# Substitutions in a minibinder against a CENP-V/GFA domain

The target is a CENP-V/GFA domain-containing protein from Rhodobacterales.

Target sequence: MAVTTAVHEGGCRCGSVRYEMVGHHTYSGICHCDDCRRATGGAYVPWFGSDPKNFSVTEGTISEYESSPGIWRGFCGTCGSPLTFRGEGWNDVAITIASLDDPNSITPESNVYLKERLRWVRFNEDMRNYDGFPD

Starting binder: GEEDAERNRRVAEISRRAVAWLERHPSRASDIYMGAYKLMRNLPEYSPEARREILRAREAARRILQ

Predicted structure:
Amino acid sequence: MAVTTAVHEGGCRCGSVRYEMVGHHTYSGICHCDDCRRATGGAYVPWFGSDPKNFSVTEGTISEYESSPGIWRGFCGTCGSPLTFRGEGWNDVAITIASLDDPNSITPESNVYLKERLRWVRFNEDMRNYDGFPD
Amino acid sequence: GEEDAERNRRVAEISRRAVAWLERHPSRASDIYMGAYKLMRNLPEYSPEARREILRAREAARRILQ
């Protein structure tokens, strides 16, 4: 019996931007920082990481802005859905788990920037949990 | 190589820009800290000068976040 490589598909709310990630994600985690909250409008943001060679936009284009020097946040230019987070020299691109067609297919394994967590948000204490970012 | 030298210059430049950026935008310290962390995964591949600039940016962001 042949084993096929996993394919994760996703996209924006309106359908104008579609993507796929083939194979294994490099990490998954929930960011509680203020920047991620403001960029997406969520109380926290679940991300998964992908080696850039495994991530492809299959329909449309991702619009981007430079949120900090050398750091780019991507979104659908038509509907505004936040999609990606990448930077110059990084080994991976981060993609929003919520934009997957099956958001349950990749489970967050960590919480980062818990020091900035909104007081009314509960989190899974059994995950790898960091007040800031891992050292 | 020429590609390695260009990569080192770009990374050093964005790291220097990040330090200057934080003076005007301290609320962005989380982005800068995370960015430096991402670059540190390849730290041995950078020139000593680029490494120094990456670490300077990390420290600048860390002080704000404390």
């Amino acid at each position: 019996m042949a084993v096929t490589t996993a394919v994760h598909e996703g996209g924006c709310r309106c359908g104008s931007v579609r993507y796929e990630m083939v194979g294994h994600h490099t990490y998954s985690g929930i960011c509680h920082c203020d920047d991620c909250r403001r960029a997406t409008g969520g109380a926290y943001v679940p991300w998964f990481g992908s080696d850039p060679k495994n991530f492809s936009v299959t329909e449309g284009t991702i619009s981007e802005y430079e949120s900090s020097p050398g750091i780019w946040r991507g979104f659908c230019g038509t509907c505004g859905s936040p999609l990606t987070f990448r930077g110059e020299g990084w080994n991976d691109v981060a993609i929003t788990i919520a934009s997957l067609d099956d958001p349950n297919s990749i489970t967050p394994e960590s919480n980062v920037y818990l020091k900035e967590r909104l007081r009314w948000v509960r989190f899974n204490e059994d995950m790898r949990n960091y007040d800031g970012f891992p050292d | 190589g020429e590609e390695d030298a260009e990569r080192n210059r770009r990374v050093a430049e964005i790291s220097r820009r990040a330090v200057a950026w934080l003076e005007r935008h301290p609320s962005r310290a989380s982005d800068i800290y995370m960015g430096a962390y991402k670059l540190m995964r390849n730290l041995p591949e950078y020139s000593p000068e680029a490494r120094r600039e990456i670490l300077r940016a990390r420290e600048a962001a860390r002080r704000i976040l404390q």

All structures and binding changes here are computational predictions, not measurements.

## I14N and G35V

From what the model says, I14N with G35V likely diminishes binding. Binder Asn14 stays against target Pro69 and Gly70 but leaves Glu88, while binder Val35 presses against target Ile71 and Trp90. Binder Tyr46 gains a hydrogen bond to target Gly89, and binder Asp31 loses one to target Ser68. Either substitution could be responsible, and the starting design remains the current lead.

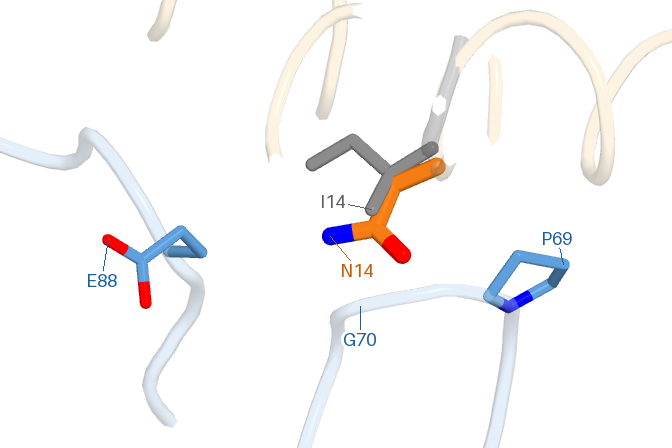
I14N near target Pro69, Gly70 and Glu88, with the old side chain gray, the new one orange and target residues blue. In every panel, a dashed line is a polar contact in that particular model; the text goes by what most predictions agree on, which may be fewer bonds.

## D31K

All told, the D31K variant is predicted to bind more strongly, and it becomes the current lead. In the binder's second helix, Asp31 hydrogen-bonds to target Ser68 and pairs with Arg73, but sits beside the target's acidic Asp35. Lysine trades those bonds for contact with target Cys33 and Phe85. Its reach and charge match with Asp35 may outweigh repulsion from Arg73.

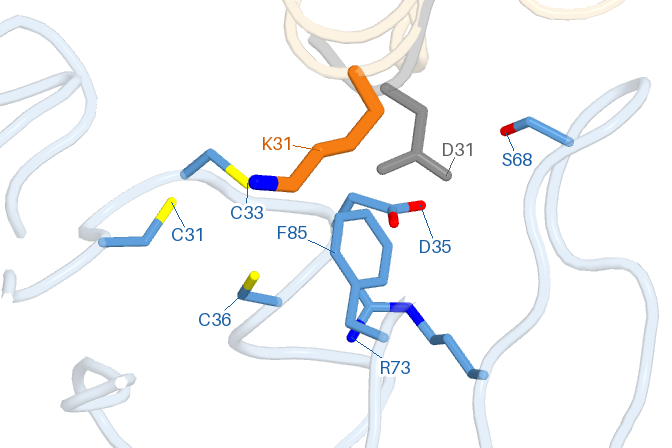
D31K among target Cys33, Asp35, Ser68, Arg73 and Phe85.

## K38V

Following K38V, the modelled complex shows impaired binding. Valine still meets target Trp90 but cannot replace the lysine's salt bridge to target Asp92, a plausible cost. Binder Leu39 and Asn42 also lose contact with target Gly89 and Asn91, respectively.

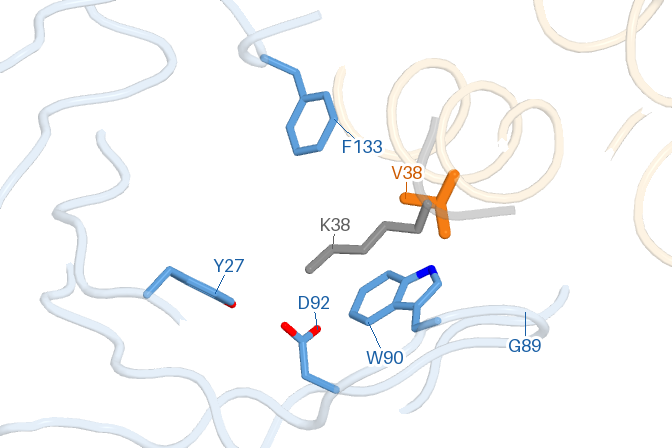
K38V near target Gly89, Trp90 and Asp92.

## R28E and M34V

By the model's account, R28E with M34V likely has little effect on binding. Binder residue 28 exchanges salt bridges with target Asp34 and Asp35 for a hydrogen bond to Ser68. Binder Val34 keeps target Phe133 and gains Tyr113, but loses Phe85 and Trp90. Gains may offset losses, and neither substitution is kept.

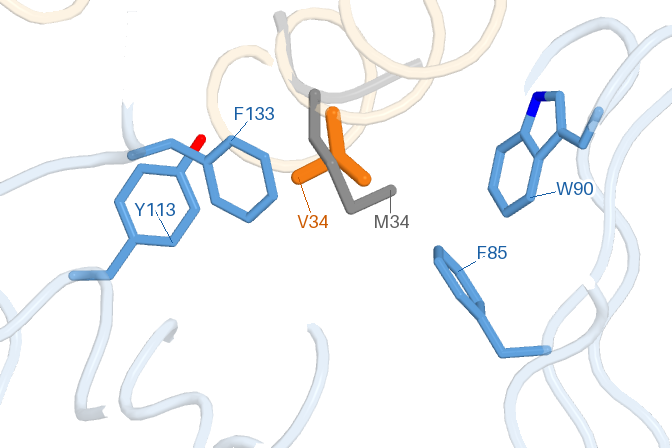
M34V among target Phe85, Trp90, Tyr113 and Phe133.

## W21N, S30I and K31L

Overall, the W21N, S30I and K31L variant is expected to bind far more weakly. Binder Asn21 loses target Ser68, and binder Leu31 loses target Cys33. Binder Ile30 adds contact with target Glu116 and Phe133, but the backbone hydrogen bond to target Tyr113 disappears. Extra hydrophobic surface apparently fails to compensate.

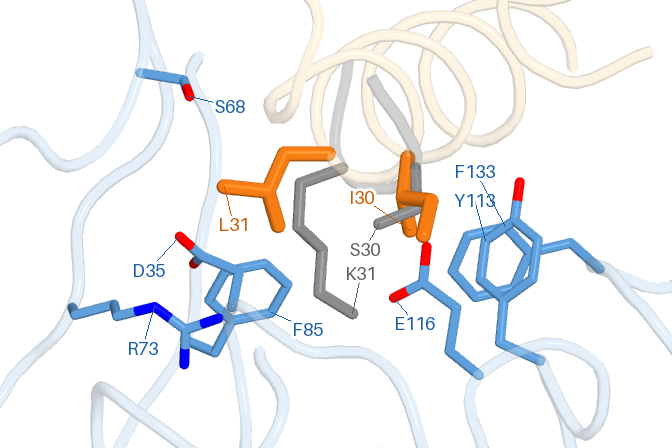
K31L and S30I near target Asp35, Phe85, Tyr113, Glu116 and Phe133.

## S15N and M34H

After S15N and M34H, the complex shows weaker predicted binding. Binder residue 15 has no lasting target contact in either form. Binder His34 retains target Phe85, Trp90 and Phe133 and adds a hydrogen bond to Tyr113. This aromatic patch may prefer flexible, nonpolar methionine to a polar ring.

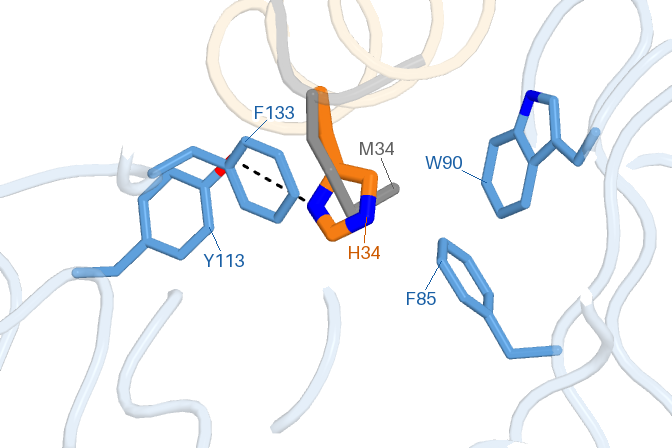
M34H among target Phe85, Trp90, Tyr113 and Phe133.

## I14R, Y46N and Q66Y

The model indicates that I14R, Y46N and Q66Y together likely diminish binding sharply. Beforehand, binder Ile14 rests against target Gly70 and Glu88, while binder Tyr46 and Gln66 only graze the target. The variant cannot be placed reliably, so its contacts offer no explanation.

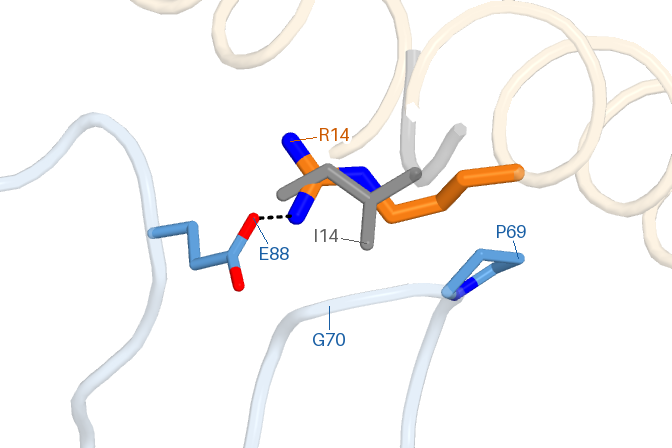
I14R with target Pro69, Gly70 and Glu88.

## K31D and Y37F

On balance, the K31D and Y37F variant is predicted to bind more weakly. Binder Phe37 preserves contact with target Phe133 and Asp135. Binder Asp31 regains target Ser68 and Arg73, but again puts a short acid beside target Asp35. Given the earlier D31K result, the reversal is the likelier cause.

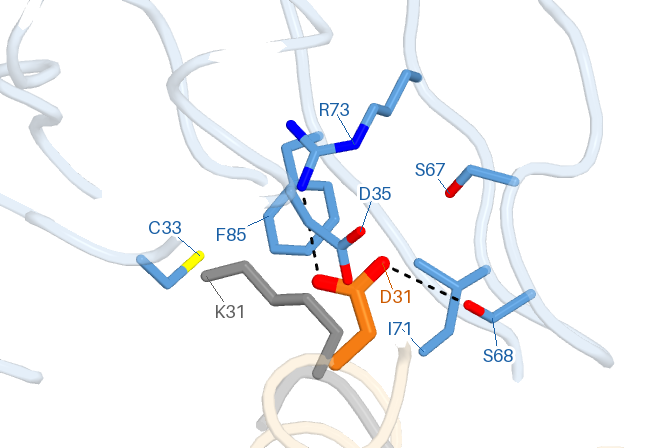
K31D among target Asp35, Ser68, Arg73 and Phe85.

## I14R

Following I14R alone, the modelled complex shows greatly impaired binding. Arginine in the binder's first helix keeps target Gly70, reaches Trp72 and forms a salt bridge with Glu88. These contacts do not explain the loss, though a long charged group may be costly to fit against this target loop.

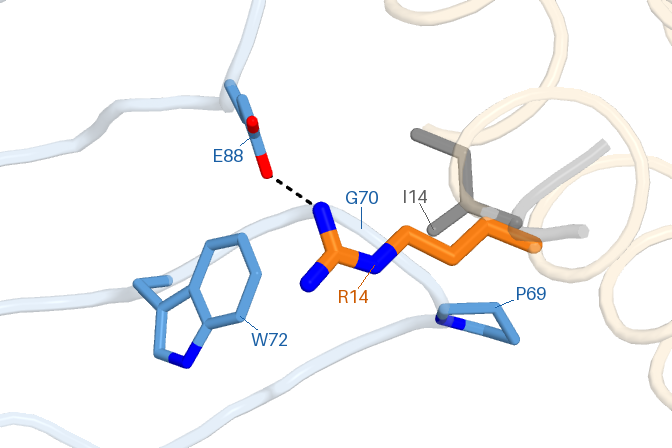
I14R near target Gly70, Trp72 and Glu88.

## N8S, I14N and K31E

From what the model says, combining N8S, I14N and K31E likely enhances binding, and all three enter the current lead. Binder Glu31 turns repulsion from target Arg73 into a salt bridge, hydrogen-bonds to target Ser67 and Ser68, and meets Ile71. One methylene longer than aspartate, it may reach these partners well enough to offset nearby target Asp35, although no variant isolates it. Binder Ser8 makes no stable contact, and binder Asn14 gives up target Glu88.

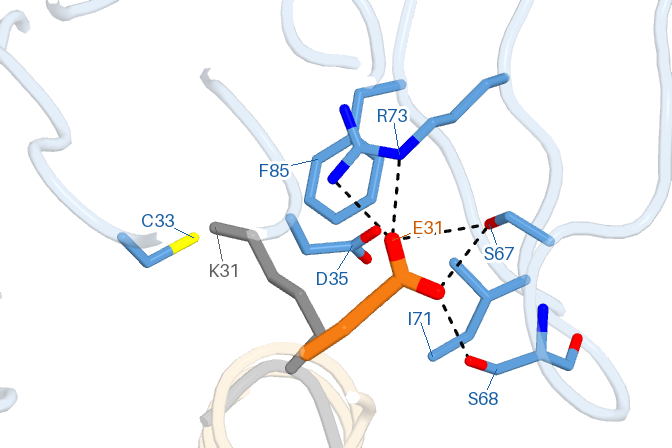
K31E among target Asp35, Ser67, Ser68, Ile71 and Arg73.

## E31H and L65V

All told, the E31H and L65V variant is computed to bind much more weakly. Binder His31 still touches target Asp35 and Phe85 but loses the bonds to Ser67, Ser68 and Arg73. That probably outweighs the backbone hydrogen bond that Val65, in the binder's third helix, gains with target Lys115.

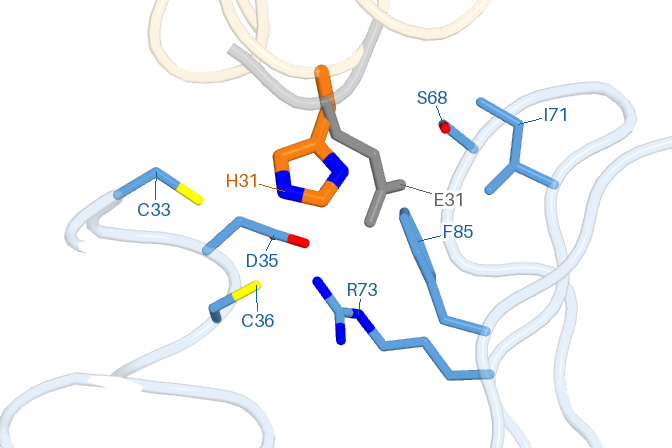
E31H among target Asp35, Ser68, Arg73 and Phe85.

## R28E, E31D and L65I

With R28E, E31D and L65I, the complex shows severely impaired predicted binding. Binder Asp31 keeps target Arg73 but loses Ser67, Ser68 and Ile71, suggesting that length matters. Binder Glu28 swaps a salt bridge with target Asp35 for a hydrogen bond to Ser68. Binder Ile65 gains a backbone bond to target Lys115, apparently too little to compensate.

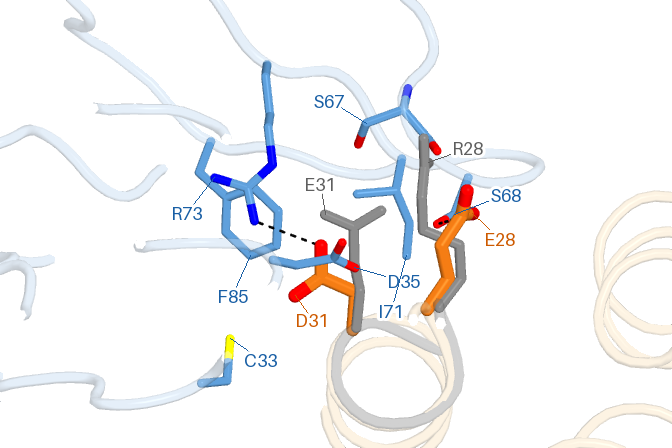
E31D and R28E near target Asp35, Ser67, Ser68 and Arg73.

## N14Y, R17Y and I32F

According to the model, N14Y, R17Y and I32F together likely weaken binding greatly. All three rings lie against target Pro69, and binder Tyr14 hydrogen-bonds to the backbone of target Glu88. However, binder residue 17 loses its salt bridge to target Glu66, and binder Tyr33 leaves target Phe133. The added bulk may shift how the helices sit.

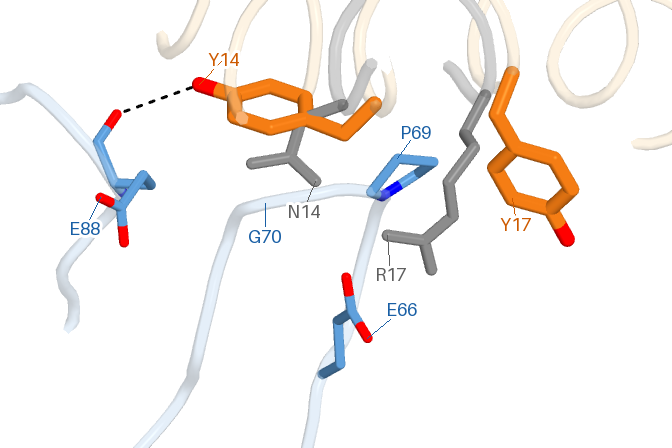
N14Y and R17Y near target Glu66, Pro69, Gly70 and Glu88.

## R10H and K38W

Overall, the R10H and K38W variant is predicted to bind about as well as the current lead, which stands. Salt bridges from binder Arg10 to target Glu88 and binder Lys38 to target Asp92 vanish. Tryptophan's broad contact with target Tyr27, Trp90 and Phe133 may compensate, as may a new hydrogen bond from binder Asn14 to target Glu88.

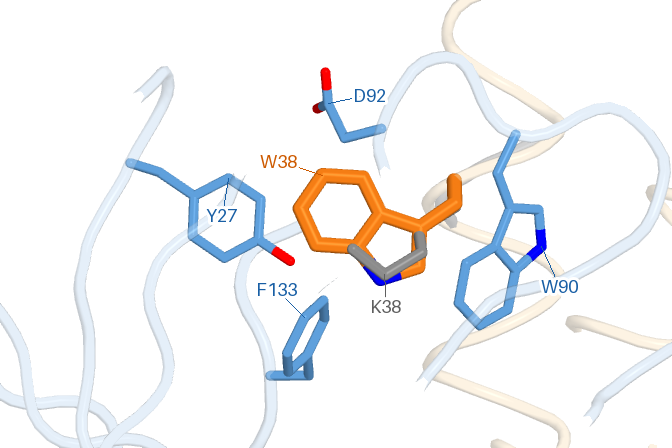
K38W among target Tyr27, Trp90, Asp92 and Phe133.

## E31Y, M34R and K38L

Following E31Y, M34R and K38L, the modelled complex shows far weaker binding. Binder Tyr31 hydrogen-bonds to target Asp34 but abandons the glutamate's polar network. Binder Arg34 pairs with target Asp35, yet leaves Phe85 and approaches the positive Arg73. Binder Leu38 loses target Tyr27 and Asp92. Several of these losses probably contribute.

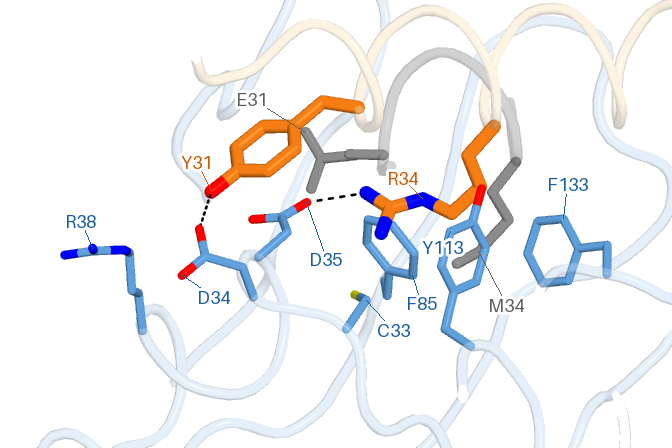
E31Y and M34R near target Asp34, Asp35, Phe85 and Tyr113.

## R17F, R28N and L39Y

The model suggests that R17F, R28N and L39Y together likely diminish binding. Binder Asn28 hydrogen-bonds to target Ser67 and Ser68, and binder Tyr39 to the backbone of target Glu88. These gains seem not to replace the binder arginines' salt bridges to target Glu66 and Asp35.

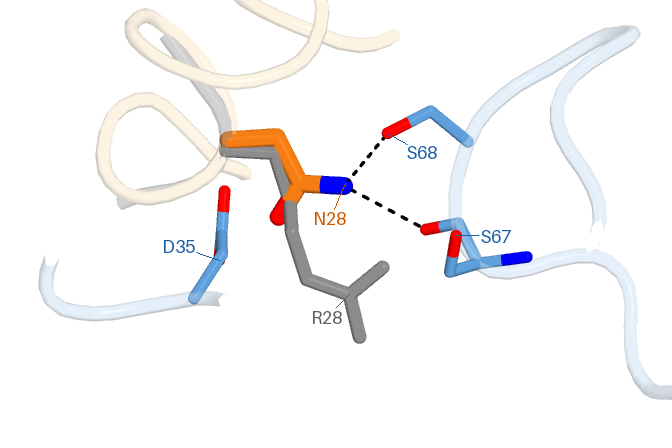
R28N near target Asp35, Ser67 and Ser68.

## D4A

In sum, the D4A variant is expected to bind much as before, and it is not kept. Neither side chain at this early position in the binder's first helix engages the target consistently.

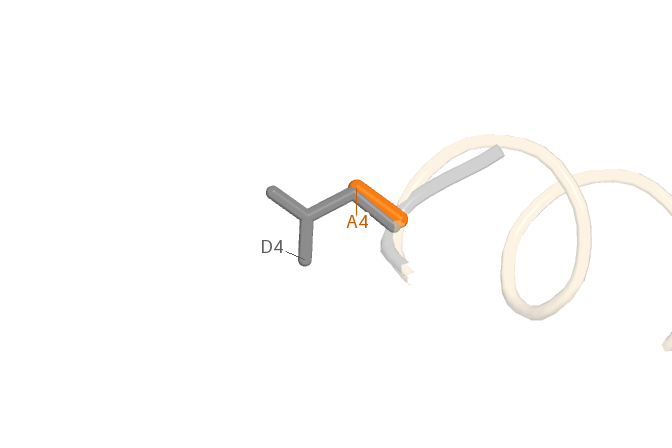
D4A, with no target residue close enough to draw.

## W21L and R41P

After W21L and R41P, the complex shows improved predicted binding, and both substitutions are kept. Binder Leu21 only brushes target Pro69, where tryptophan rests against it, and Pro41 in the binder's loop removes a salt bridge to target Asp92. Those losses do not explain the gain. Binder Arg28, however, adds hydrogen bonds to target Ser67 and Ser68, perhaps using space the tryptophan vacates. Neither substitution is tested alone.

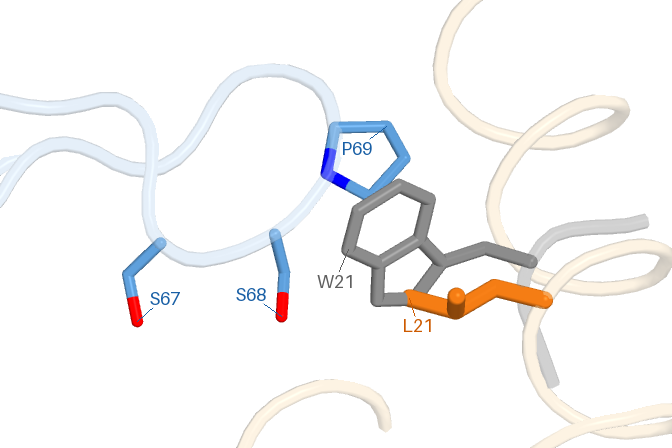
W21L near target Ser67, Ser68 and Pro69.

## What the target wants

The best design carries N8S, I14N, W21L, D31E and R41P. It is predicted to bind far more strongly than the start, with a confidently modelled interface.

Final binder: GEEDAERSRRVAENSRRAVALLERHPSRASEIYMGAYKLMPNLPEYSPEARREILRAREAARRILQ

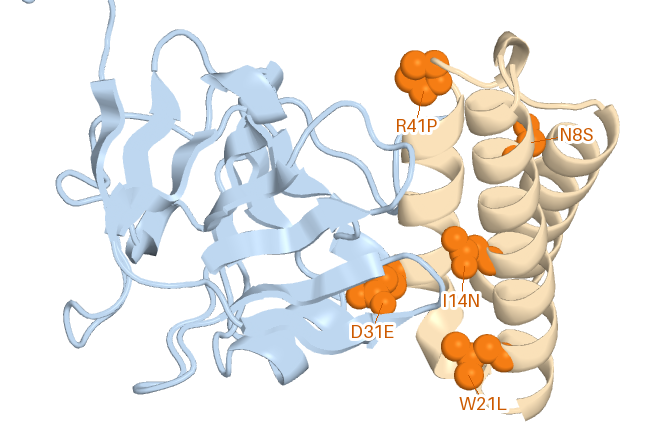
The final complex, with the target pale blue, the binder pale orange and side chains that differ from the start as orange spheres.

The predictions favor an interface built around the binder's second helix. Glutamate at binder position 31 engages target Ser67, Ser68 and Arg73, supported by binder Arg28 pairing with target Asp35. Nonpolar binder Met34 suits target Phe85, Tyr113 and Phe133, with binder Tyr33 and Tyr37 also meeting Phe133. Binder position 38 appears to want lysine for target Asp92, or possibly a broad aromatic ring. In the first helix, the favored design keeps Arg17 opposite target Glu66 and modest side chains at 14 and 21.

The predictions disfavor arginine at binder position 14 and valine at 38, each tested alone. They also disfavor combinations that replace binder Glu31 or Arg17, or put a polar residue at 34. An added salt bridge or hydrogen bond does not by itself ensure stronger predicted binding.